# Minibinder against L-rhamnose mutarotase: mutation log

The target is L-rhamnose mutarotase from *Deinococcus*.

Target sequence: MQRIASVIRLRPEHRDEYLRLHANPWPEVMATLRRVGVSNYSIFLHGDTLFSYLEFHGNSWEEAQAEIARDPKTREWWTHTDPCQEPVPGARPGEWWSTMTPVFLLE

Starting binder, the first working design: SETEEKIRKYYRGEVKELLKEVEEAIKDIDKEETKYFIVRVRHYMKQIKLGSDDPEQKKQYRELKKLLKKLEKKLKKLEEEEANQ

Backbone model:
């Protein structure tokens, strides 16, 4: 099982839309995440920074992300969330949500 | 499908605006702004490649790729200038 934490900036002019979208998430998007082995997916907001955390119970996170991206409903969902988001400083090419380095775990 | 056409229409518009934004800014941006644009350009290239046999999006992908090369060259130059200070 992998713990994956990431950050992205929330554009201030789109704050209300982002919160509205996540107050009423699409069931098909959530079902795709569960199917590929994602659990405990949480998104937090502090200032203009979105923080996400998830646990992945599969063999390949790369393959799981590819399968998620093939789901048409998820891709439609992203057309609503992408305009609300922009990269954080220090994001690497090839990432939209910037992956964080884990520094401590207590089980 | 109807869903795929909605997705294509959205990204055609977003890429058009991104191309304009970068072309207007590229002469005056600093190192951190250049990195910011590189991340955004790569994101949109990925999104349109995932969804498309569409000839217009193939053209937009090529336009983004050319712009990405200019941004990467600019970043390299800015990093060299910083290292020489």
């Amino acid at each position: 099982m992998q713990r994956i934490a990431s950050v992205i900036r929330l554009r201030p002019e789109h704050r209300d839309e982002y919160l509205r979208l996540h107050a009423n998430p699409w069931p098909e998007v959530m079902a795709t995440l569960r199917r590929v082995g994602v659990s405990n997916y949480s998104i937090f907001l502090h200032g203009d920074t979105l923080f996400s955390y998830l646990e992945f119970h599969g063999n390949s996170w790369e393959e799981a992300q590819a399968e998620i991206a093939r789901d048409p409903k998820t891709r439609e969902w992203w057309t609503h969330t992408d305009p609300c988001q922009e990269p954080v400083p220090g994001a690497r090419p090839g990432e939209w949500w910037s992956t964080m380095t884990p520094v401590f775990l207590l089980e | 499908s109807e869903t795929e056409e909605k997705i294509r229409k959205y990204y055609r518009g977003e890429v058009k605006e991104l191309l304009k934004e970068v072309e207007e800014a590229i002469k005056d941006i600093d190192k951190e702004e250049t990195k910011y644009f590189i991340v955004r350009v790569r994101h949109y290239m990925k999104q349109i490649k995932l969804g498309s046999d569409d000839p217009e999006q193939k053209k937009q992908y090529r336009e983004l790729k050319k712009l990405l090369k200019k941004l990467e060259k600019k970043l390299k130059k800015l990093e060299e200038e910083e290292a020489n200070q």

All structures and binding outcomes on this page were computed; none was measured in a laboratory.

## 1. K6F

K6F, in helix 1 of the binder, was expected to be a weaker binder than the working design, which stayed unchanged. Lys6 had formed a salt bridge with the target's Glu76. Phe6 packed against Glu76 and Thr79 instead, so contact remained but the charge pairing did not. A likely reason is that an uncharged ring is a poor partner for an acidic residue.

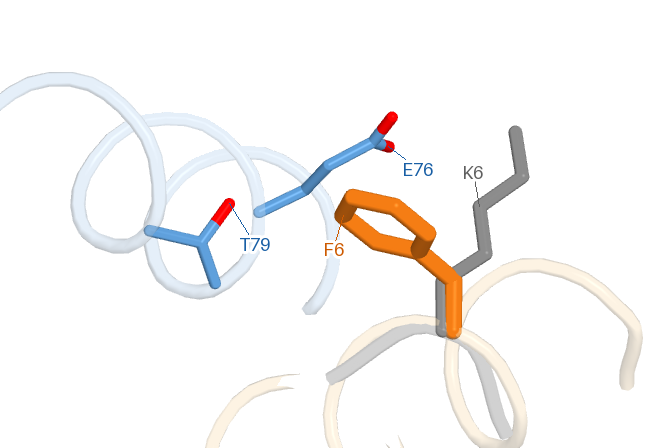
Close-up of K6F, with the old side chain in gray, the new one in orange and the target's Glu76 and Thr79 in blue. These views use one predicted model apiece and draw its polar contacts as dashes; the text counts only contacts that most of the models share.

## 2. I7E

The next candidate carried I7E, one position along helix 1, and this mutation was expected to reduce affinity. It was not kept. Ile7 had packed on the target's Arg75, Glu76 and Thr79. Glu7 formed a salt bridge with Arg75, but the packing was gone, and the binder's Tyr11 lost its hydrogen bond to the target's Asp82. The new ion pair apparently did not make up for the lost nonpolar contact.

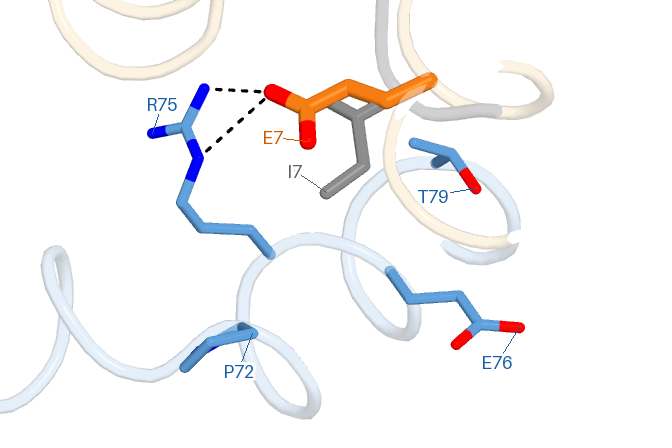
Close-up of I7E with the target's Pro72, Arg75, Glu76 and Thr79.

## 3. Q47L

With Q47L, in helix 2, predicted binding was about the same, and the working design stood. Gln47 had made only light contact with the target's Arg75, Trp78 and Asp82. Leu47 packed more firmly on Trp78. That suits a nonpolar side chain beside an aromatic one, but leucine offers nothing to the charge on Asp82, which may be why the extra packing brought no predicted gain.

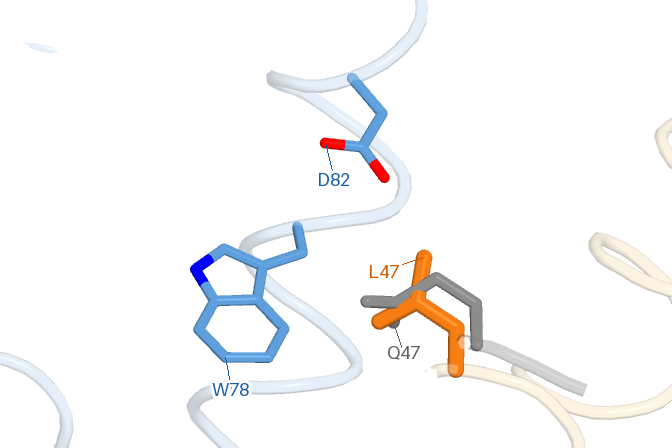
Close-up of Q47L with the target's Trp78 and Asp82.

## 4. E4Y + Q47D

E4Y in helix 1 and Q47D in helix 2 were made together, and the pair was expected to be a much weaker binder. Neither was carried forward. Glu4 had no steady contact with the target, while Gln47 lightly touched Arg75, Trp78 and Asp82. The model could not place the double mutant reliably, so its contacts cannot be read. Asp47 would bring a negative charge towards the target's Asp82, a plausible source of repulsion, but the two mutations were not separated.

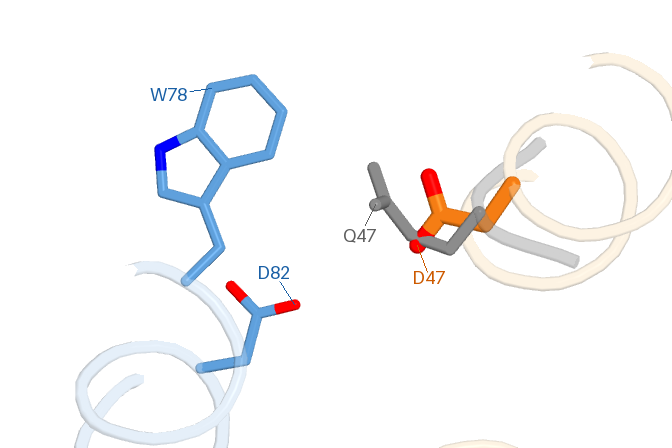
Close-up of Q47D laid onto the earlier design's pose, with the target's Trp78 and Asp82.

## 5. Y36R

Y36R, in helix 2, was expected to be a weaker binder, so Tyr36 stayed. That tyrosine had hydrogen-bonded to the target's Glu86 and packed on Glu86 and Pro87. Arg36 kept only the packing on Pro87. Elsewhere, the binder's Glu32 gained a hydrogen bond to the backbone of the target's Gly90. The loss of the Glu86 contacts probably outweighed that gain; arginine's charge could in principle suit Glu86, but no such pairing appeared.

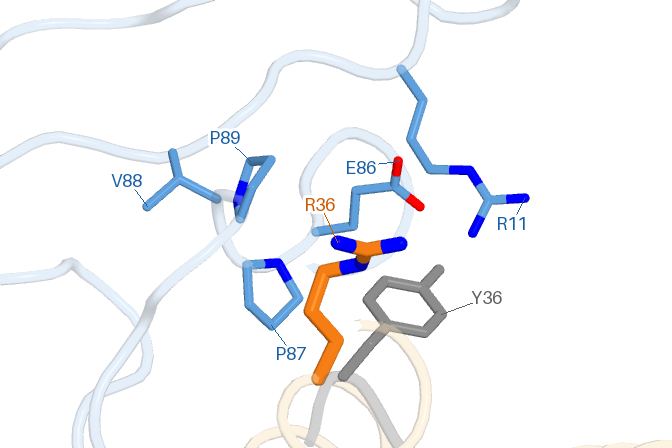
Close-up of Y36R with the target's Arg11, Glu86, Pro87, Val88 and Pro89.

## 6. Q47V

Position 47 changed again, this time as Q47V, and expected affinity was essentially unchanged. The working design kept Gln47. Val47 had no steady contact with the target, whereas Gln47 had touched it lightly. Nearby, the binder's His43 packed on Asp82 and its Leu50 on Arg75. Valine is short and nonpolar, so losing a light contact here probably cost little.

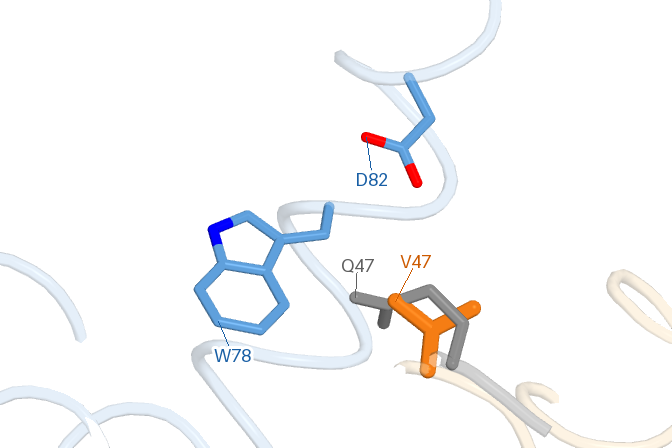
Close-up of Q47V with the target's Trp78 and Asp82.

## 7. I7N

I7N, back in helix 1, was expected to reduce affinity and was set aside. Asn7 still packed on the target's Arg75 and Glu76 and added a hydrogen bond to the backbone of Pro72, but Ile7's contact with Thr79 was lost. The binder's Glu4 now packed on Pro72 and its Gln47 hydrogen-bonded to Arg75, while Tyr11 lost its hydrogen bond to Asp82. Asparagine is smaller and more polar than isoleucine, which probably weakened the nonpolar packing.

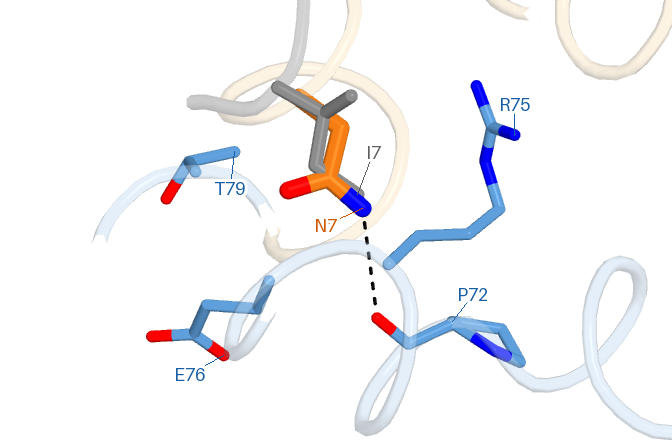
Close-up of I7N with the target's Pro72, Arg75, Glu76 and Thr79.

## 8. R42S + K76E

The candidate combining R42S in helix 2 with K76E in helix 3 was expected to be a stronger binder than the working design. Both mutations were carried forward. Arg42 had packed on the target's Pro93, and the much smaller Ser42 still did. Residue 76 had no steady target contact as lysine or as glutamate. The contacts therefore do not explain the improvement, and it cannot be assigned to either mutation.

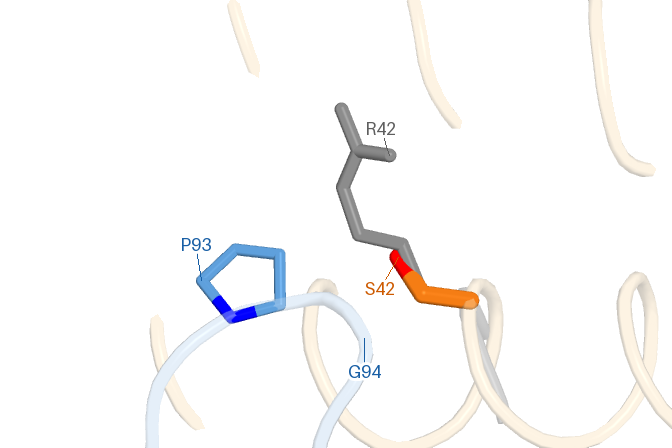
Close-up of R42S with the target's Pro93 and Gly94.

## 9. I38M

I38M, in helix 2, left expected affinity about where it was, and the working design kept Ile38. Both side chains packed on the target's Pro93, and the binder's His43 gained packing on Asp82. Isoleucine and methionine are both nonpolar and similar in size, which fits the small effect.

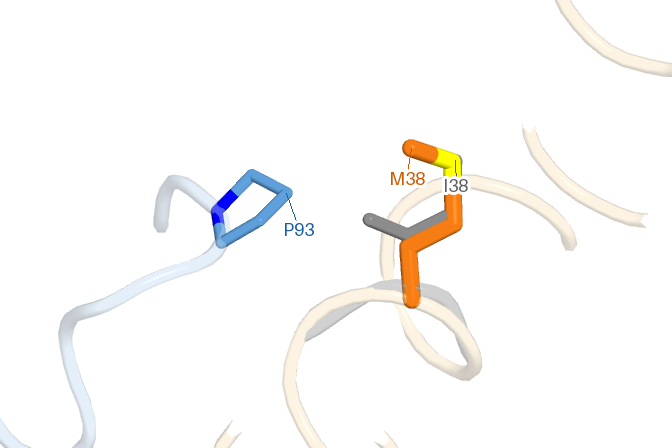
Close-up of I38M with the target's Pro93.

## 10. I7K

I7K placed a positive charge in helix 1 and was expected to be a weaker binder; it was dropped. In the working design, Ile7 packed on the target's Arg75 and Glu76. Lys7 only grazed Glu76 and Thr79. The binder's Thr3 lost its packing on Pro72, Glu4 its salt bridge with Arg75, and Leu50 its packing on Ala69. New contacts appeared in helix 2: Arg40 on Trp96, His43 on Asp82, and a hydrogen bond from Gln47 to Asp82. Lysine's charge next to Arg75 is a probable handicap.

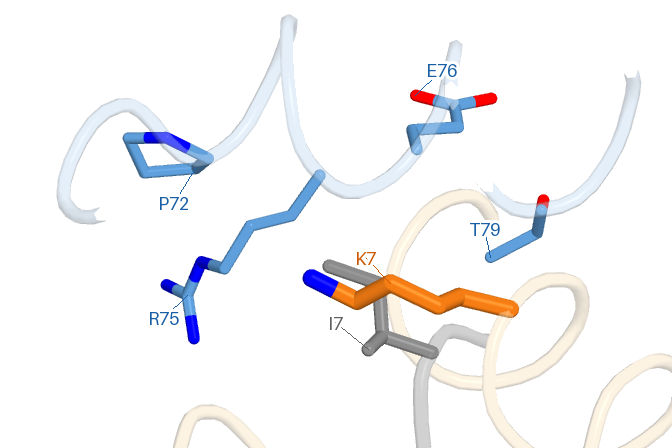
Close-up of I7K with the target's Pro72, Arg75, Glu76 and Thr79.

## 11. E4Y + I7Q

E4Y and I7Q, both in helix 1, were together expected to reduce affinity, and neither was kept. Glu4 had formed a salt bridge with the target's Arg75, while Tyr4 made only slight contact with Pro72. Gln7 hydrogen-bonded to Arg75 and packed on it, but lost Ile7's packing on Glu76. The binder's Leu50 also came away from Ala69, while His43 packed on Asp82 and the backbone of Gln47 hydrogen-bonded to Arg75. Losing an ion pair and a nonpolar side chain could both have contributed; their shares are unknown.

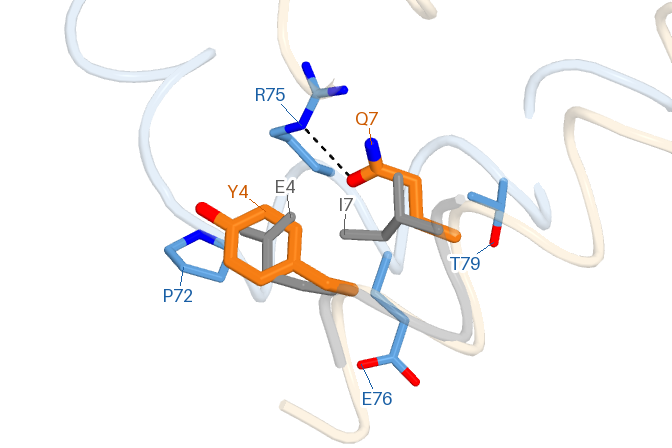
Close-up of I7Q and E4Y with the target's Pro72, Arg75, Glu76 and Thr79.

## 12. S42L + H43L

S42L and H43L, neighbors in helix 2, were expected to make a much weaker binder when combined. The working design retained Ser42 and His43. Ser42 had packed on the target's Pro93; His43 had hydrogen-bonded to Asp82 and packed on Trp96. No dependable placement was obtained for the double mutant. Leucine cannot replace histidine's hydrogen bond, which may matter here, but the effect of Leu42 was not isolated.

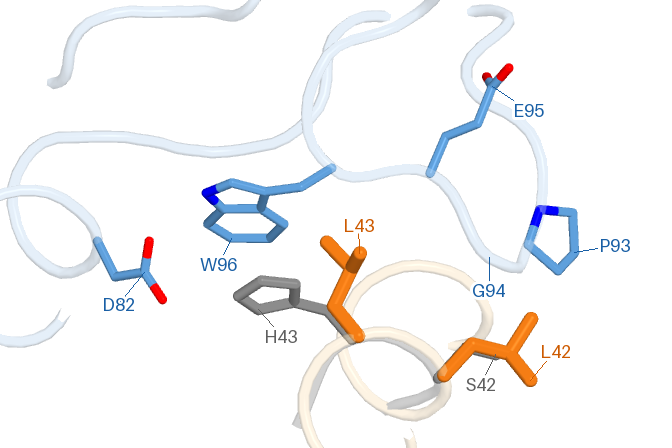
Close-up of H43L and S42L laid onto the earlier design's pose, with the target's Asp82, Pro93, Gly94, Glu95 and Trp96.

## 13. T3N + Y11A

T3N and Y11A, at two positions in helix 1, together were expected to reduce affinity by a large margin. Both were rejected. Asn3 still packed on the target's Pro72 and hydrogen-bonded to Glu76, where Thr3 had packed on both. Ala11 had no steady contact, whereas Tyr11 had packed on Thr79. The binder's Glu14 gained packing on Pro83 and its Arg40 on Trp96. The missing aromatic ring at position 11 is the clearer loss, though the pair was never split.

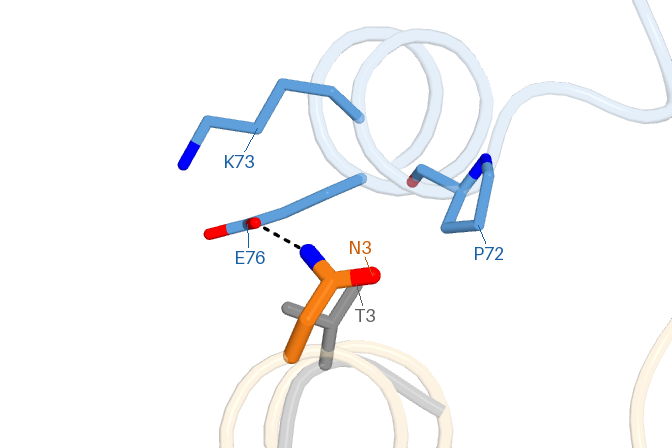
Close-up of T3N with the target's Pro72, Lys73 and Glu76.

## 14. L50W

L50W, in the loop after helix 2, was expected to bind about as well as the working design, which kept Leu50. Leucine had packed on the target's Ala69; the larger Trp50 reached Ala69, Arg70 and Arg75. The binder's Arg40 also packed on Trp96, His43 packed on Asp82, and Gln47 hydrogen-bonded to Asp82. The contacts do not show why so many additions brought no predicted benefit.

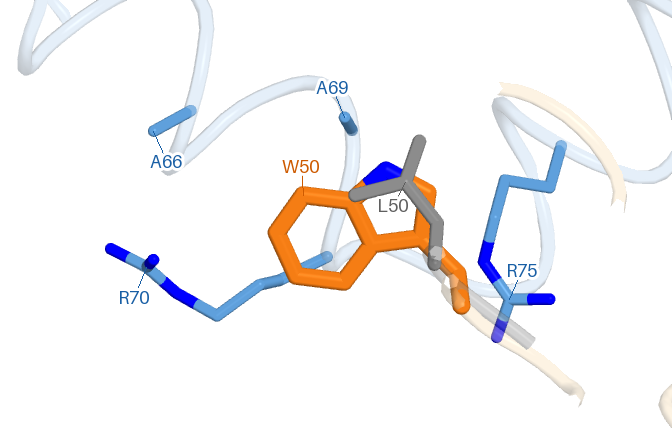
Close-up of L50W with the target's Ala66, Ala69, Arg70 and Arg75.

## 15. E4S + K6R

E4S and K6R, again in helix 1, gave a candidate expected to be a far weaker binder, and the working design did not change. Ser4 lost the salt bridge that Glu4 had made with the target's Arg75. Arg6 kept the positive charge but paired with Asp82 rather than Glu76, and packed on Trp78 and Trp96. The binder's Thr3 lost its packing on Pro72 and Glu76, and Leu50 its packing on Ala69. Arg6's new contacts probably came at the expense of the original helix 1 contacts, but the two mutations cannot be judged separately.

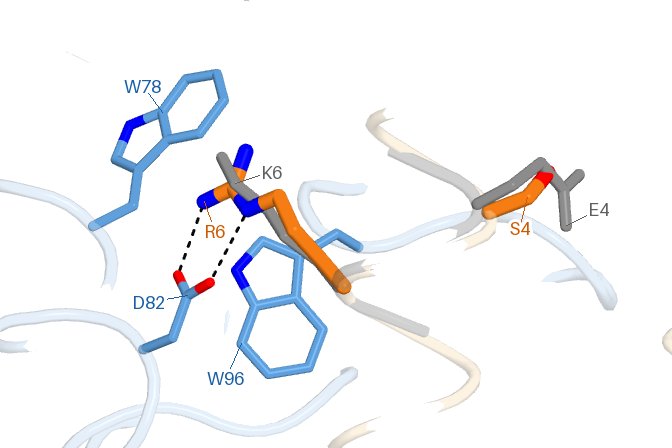
Close-up of K6R and E4S, with the old binder laid onto the new pose and the target's Trp78, Asp82 and Trp96.

## 16. I7P + Y44E

I7P in helix 1 and Y44E in helix 2 were expected, as a pair, to reduce affinity greatly; neither went forward. Ile7 had packed on the target's Arg75 and Glu76, and Tyr44 had lightly touched Asp82. The double mutant had no reliable modelled placement. Proline tends to disrupt helices, a plausible problem at position 7, but Glu44 also put a negative charge near Asp82, so the cause stays open.

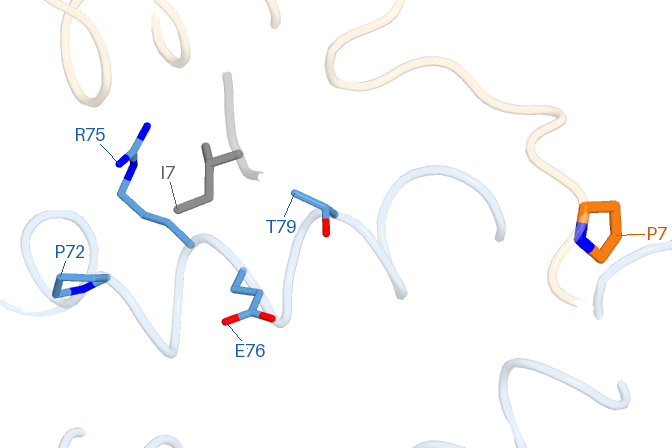
Close-up of I7P laid onto the earlier design's pose, with the target's Pro72, Arg75, Glu76 and Thr79.

## 17. G51D

Expected affinity hardly moved with G51D, in the loop after helix 2, and Gly51 was retained. Glycine had only brushed the target's Arg75, and Asp51 made no steady contact despite its opposite charge. Around it, the binder's Glu4 lost its salt bridge with Arg75, Leu50 shifted from Ala69 to Arg75, and the backbone of Gln47 hydrogen-bonded to Arg75. These gains and losses may roughly have canceled.

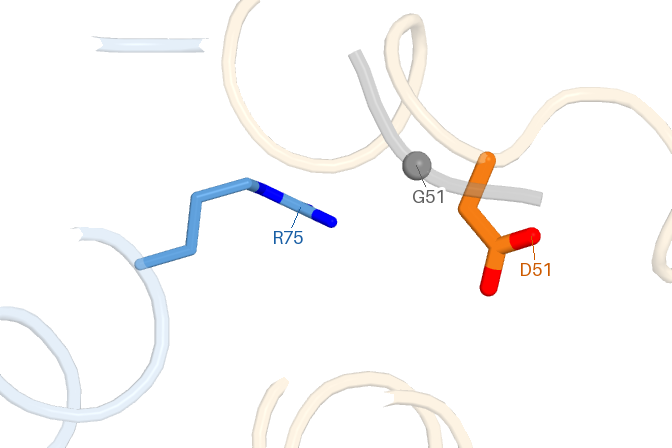
Close-up of G51D with the target's Arg75.

## 18. Q47R

Q47R, in helix 2, was expected to enhance affinity, and Arg47 became part of the working design. Gln47 had touched the target's Arg75, Trp78 and Asp82 only lightly. Arg47 packed on Trp78 and formed a salt bridge with Asp82. A long, positively charged side chain suits an acidic residue beside an aromatic one, which probably explains the improvement.

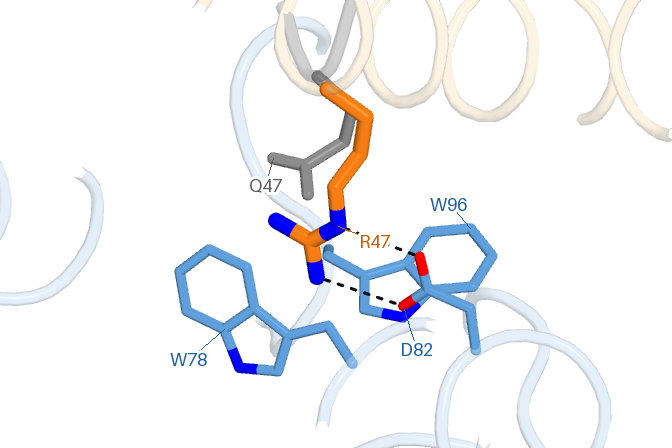
Close-up of Q47R with the target's Trp78, Asp82 and Trp96.

## 19. S42T + R47Y

S42T and R47Y, both in helix 2, were together expected to be a weaker binder, so Ser42 and Arg47 stayed. Thr42 gained a hydrogen bond to the backbone of the target's Gly94, where Ser42 had only skimmed Pro93 and Gly94. Tyr47 kept the packing on Trp78 but lost the salt bridge with Asp82. Three other binder contacts went too: Tyr11 on Thr79, Tyr36's hydrogen bond to Arg11, and Lys46's to the backbone of Gly94. The lost charge pairing is a likely contributor, though Thr42's part is unresolved.

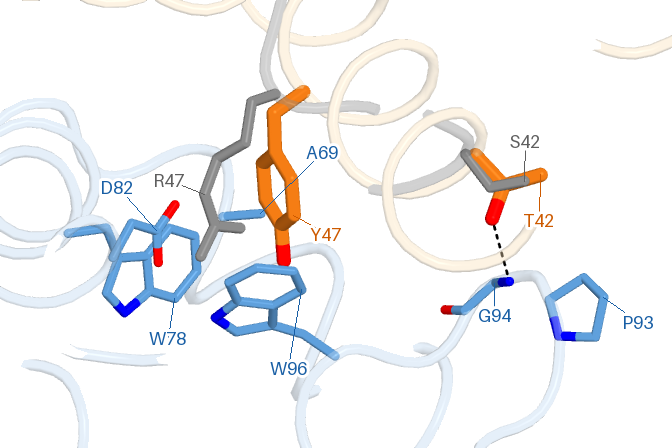
Close-up of R47Y and S42T with the target's Ala69, Trp78, Asp82, Pro93, Gly94 and Trp96.

## Final design

The best design overall carried R42S + K76E + Q47R and was expected to be a much stronger binder than the starting sequence.

Final binder: SETEEKIRKYYRGEVKELLKEVEEAIKDIDKEETKYFIVRVSHYMKRIKLGSDDPEQKKQYRELKKLLKKLEKKLEKLEEEEANQ

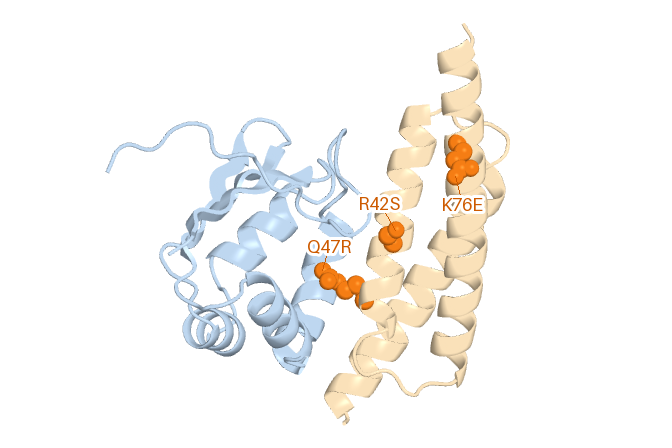
The whole final complex, with the target in pale blue, the binder in pale orange and the side chains that differ from the start as orange spheres.

## What this target wants from a binder

The predictions favored a nonpolar residue at position 7, where Ile7 packed on the target's Arg75 and Glu76. Glutamate, asparagine and lysine each lowered expected affinity on their own, even when they gained polar contacts. Glutamine and proline did so only in combination with other mutations.

At position 6, they favored lysine, paired with the target's Glu76. Phenylalanine was worse alone. Arginine was much worse alongside E4S, so that result does not settle whether arginine itself is unsuitable.

Position 47 favored a long, positive side chain that could pack on the target's Trp78 and pair with Asp82. Leucine and valine were neutral replacements for glutamine. Aspartate and tyrosine appeared only in weaker pairs, so avoiding them is a reasonable caution, not an isolated finding.

Tyr36 was favored over arginine for its contacts with the target's Glu86 and Pro87. Tyr11 and His43 are worth keeping for their contacts with Thr79, Asp82 and Trp96, although their replacements were tried only in pairs. Glu4 is less certain: its salt bridge with Arg75 disappeared in G51D without a predicted penalty.

Some positions were tolerant. Methionine served about as well as isoleucine at position 38, and neither a larger side chain at position 50 nor a charge at position 51 helped. Ser42 belongs to the best design, but its own contribution was never separated from that of K76E. Overall, the predictions favored matching charge and nonpolar surface at the right positions over simply adding contacts.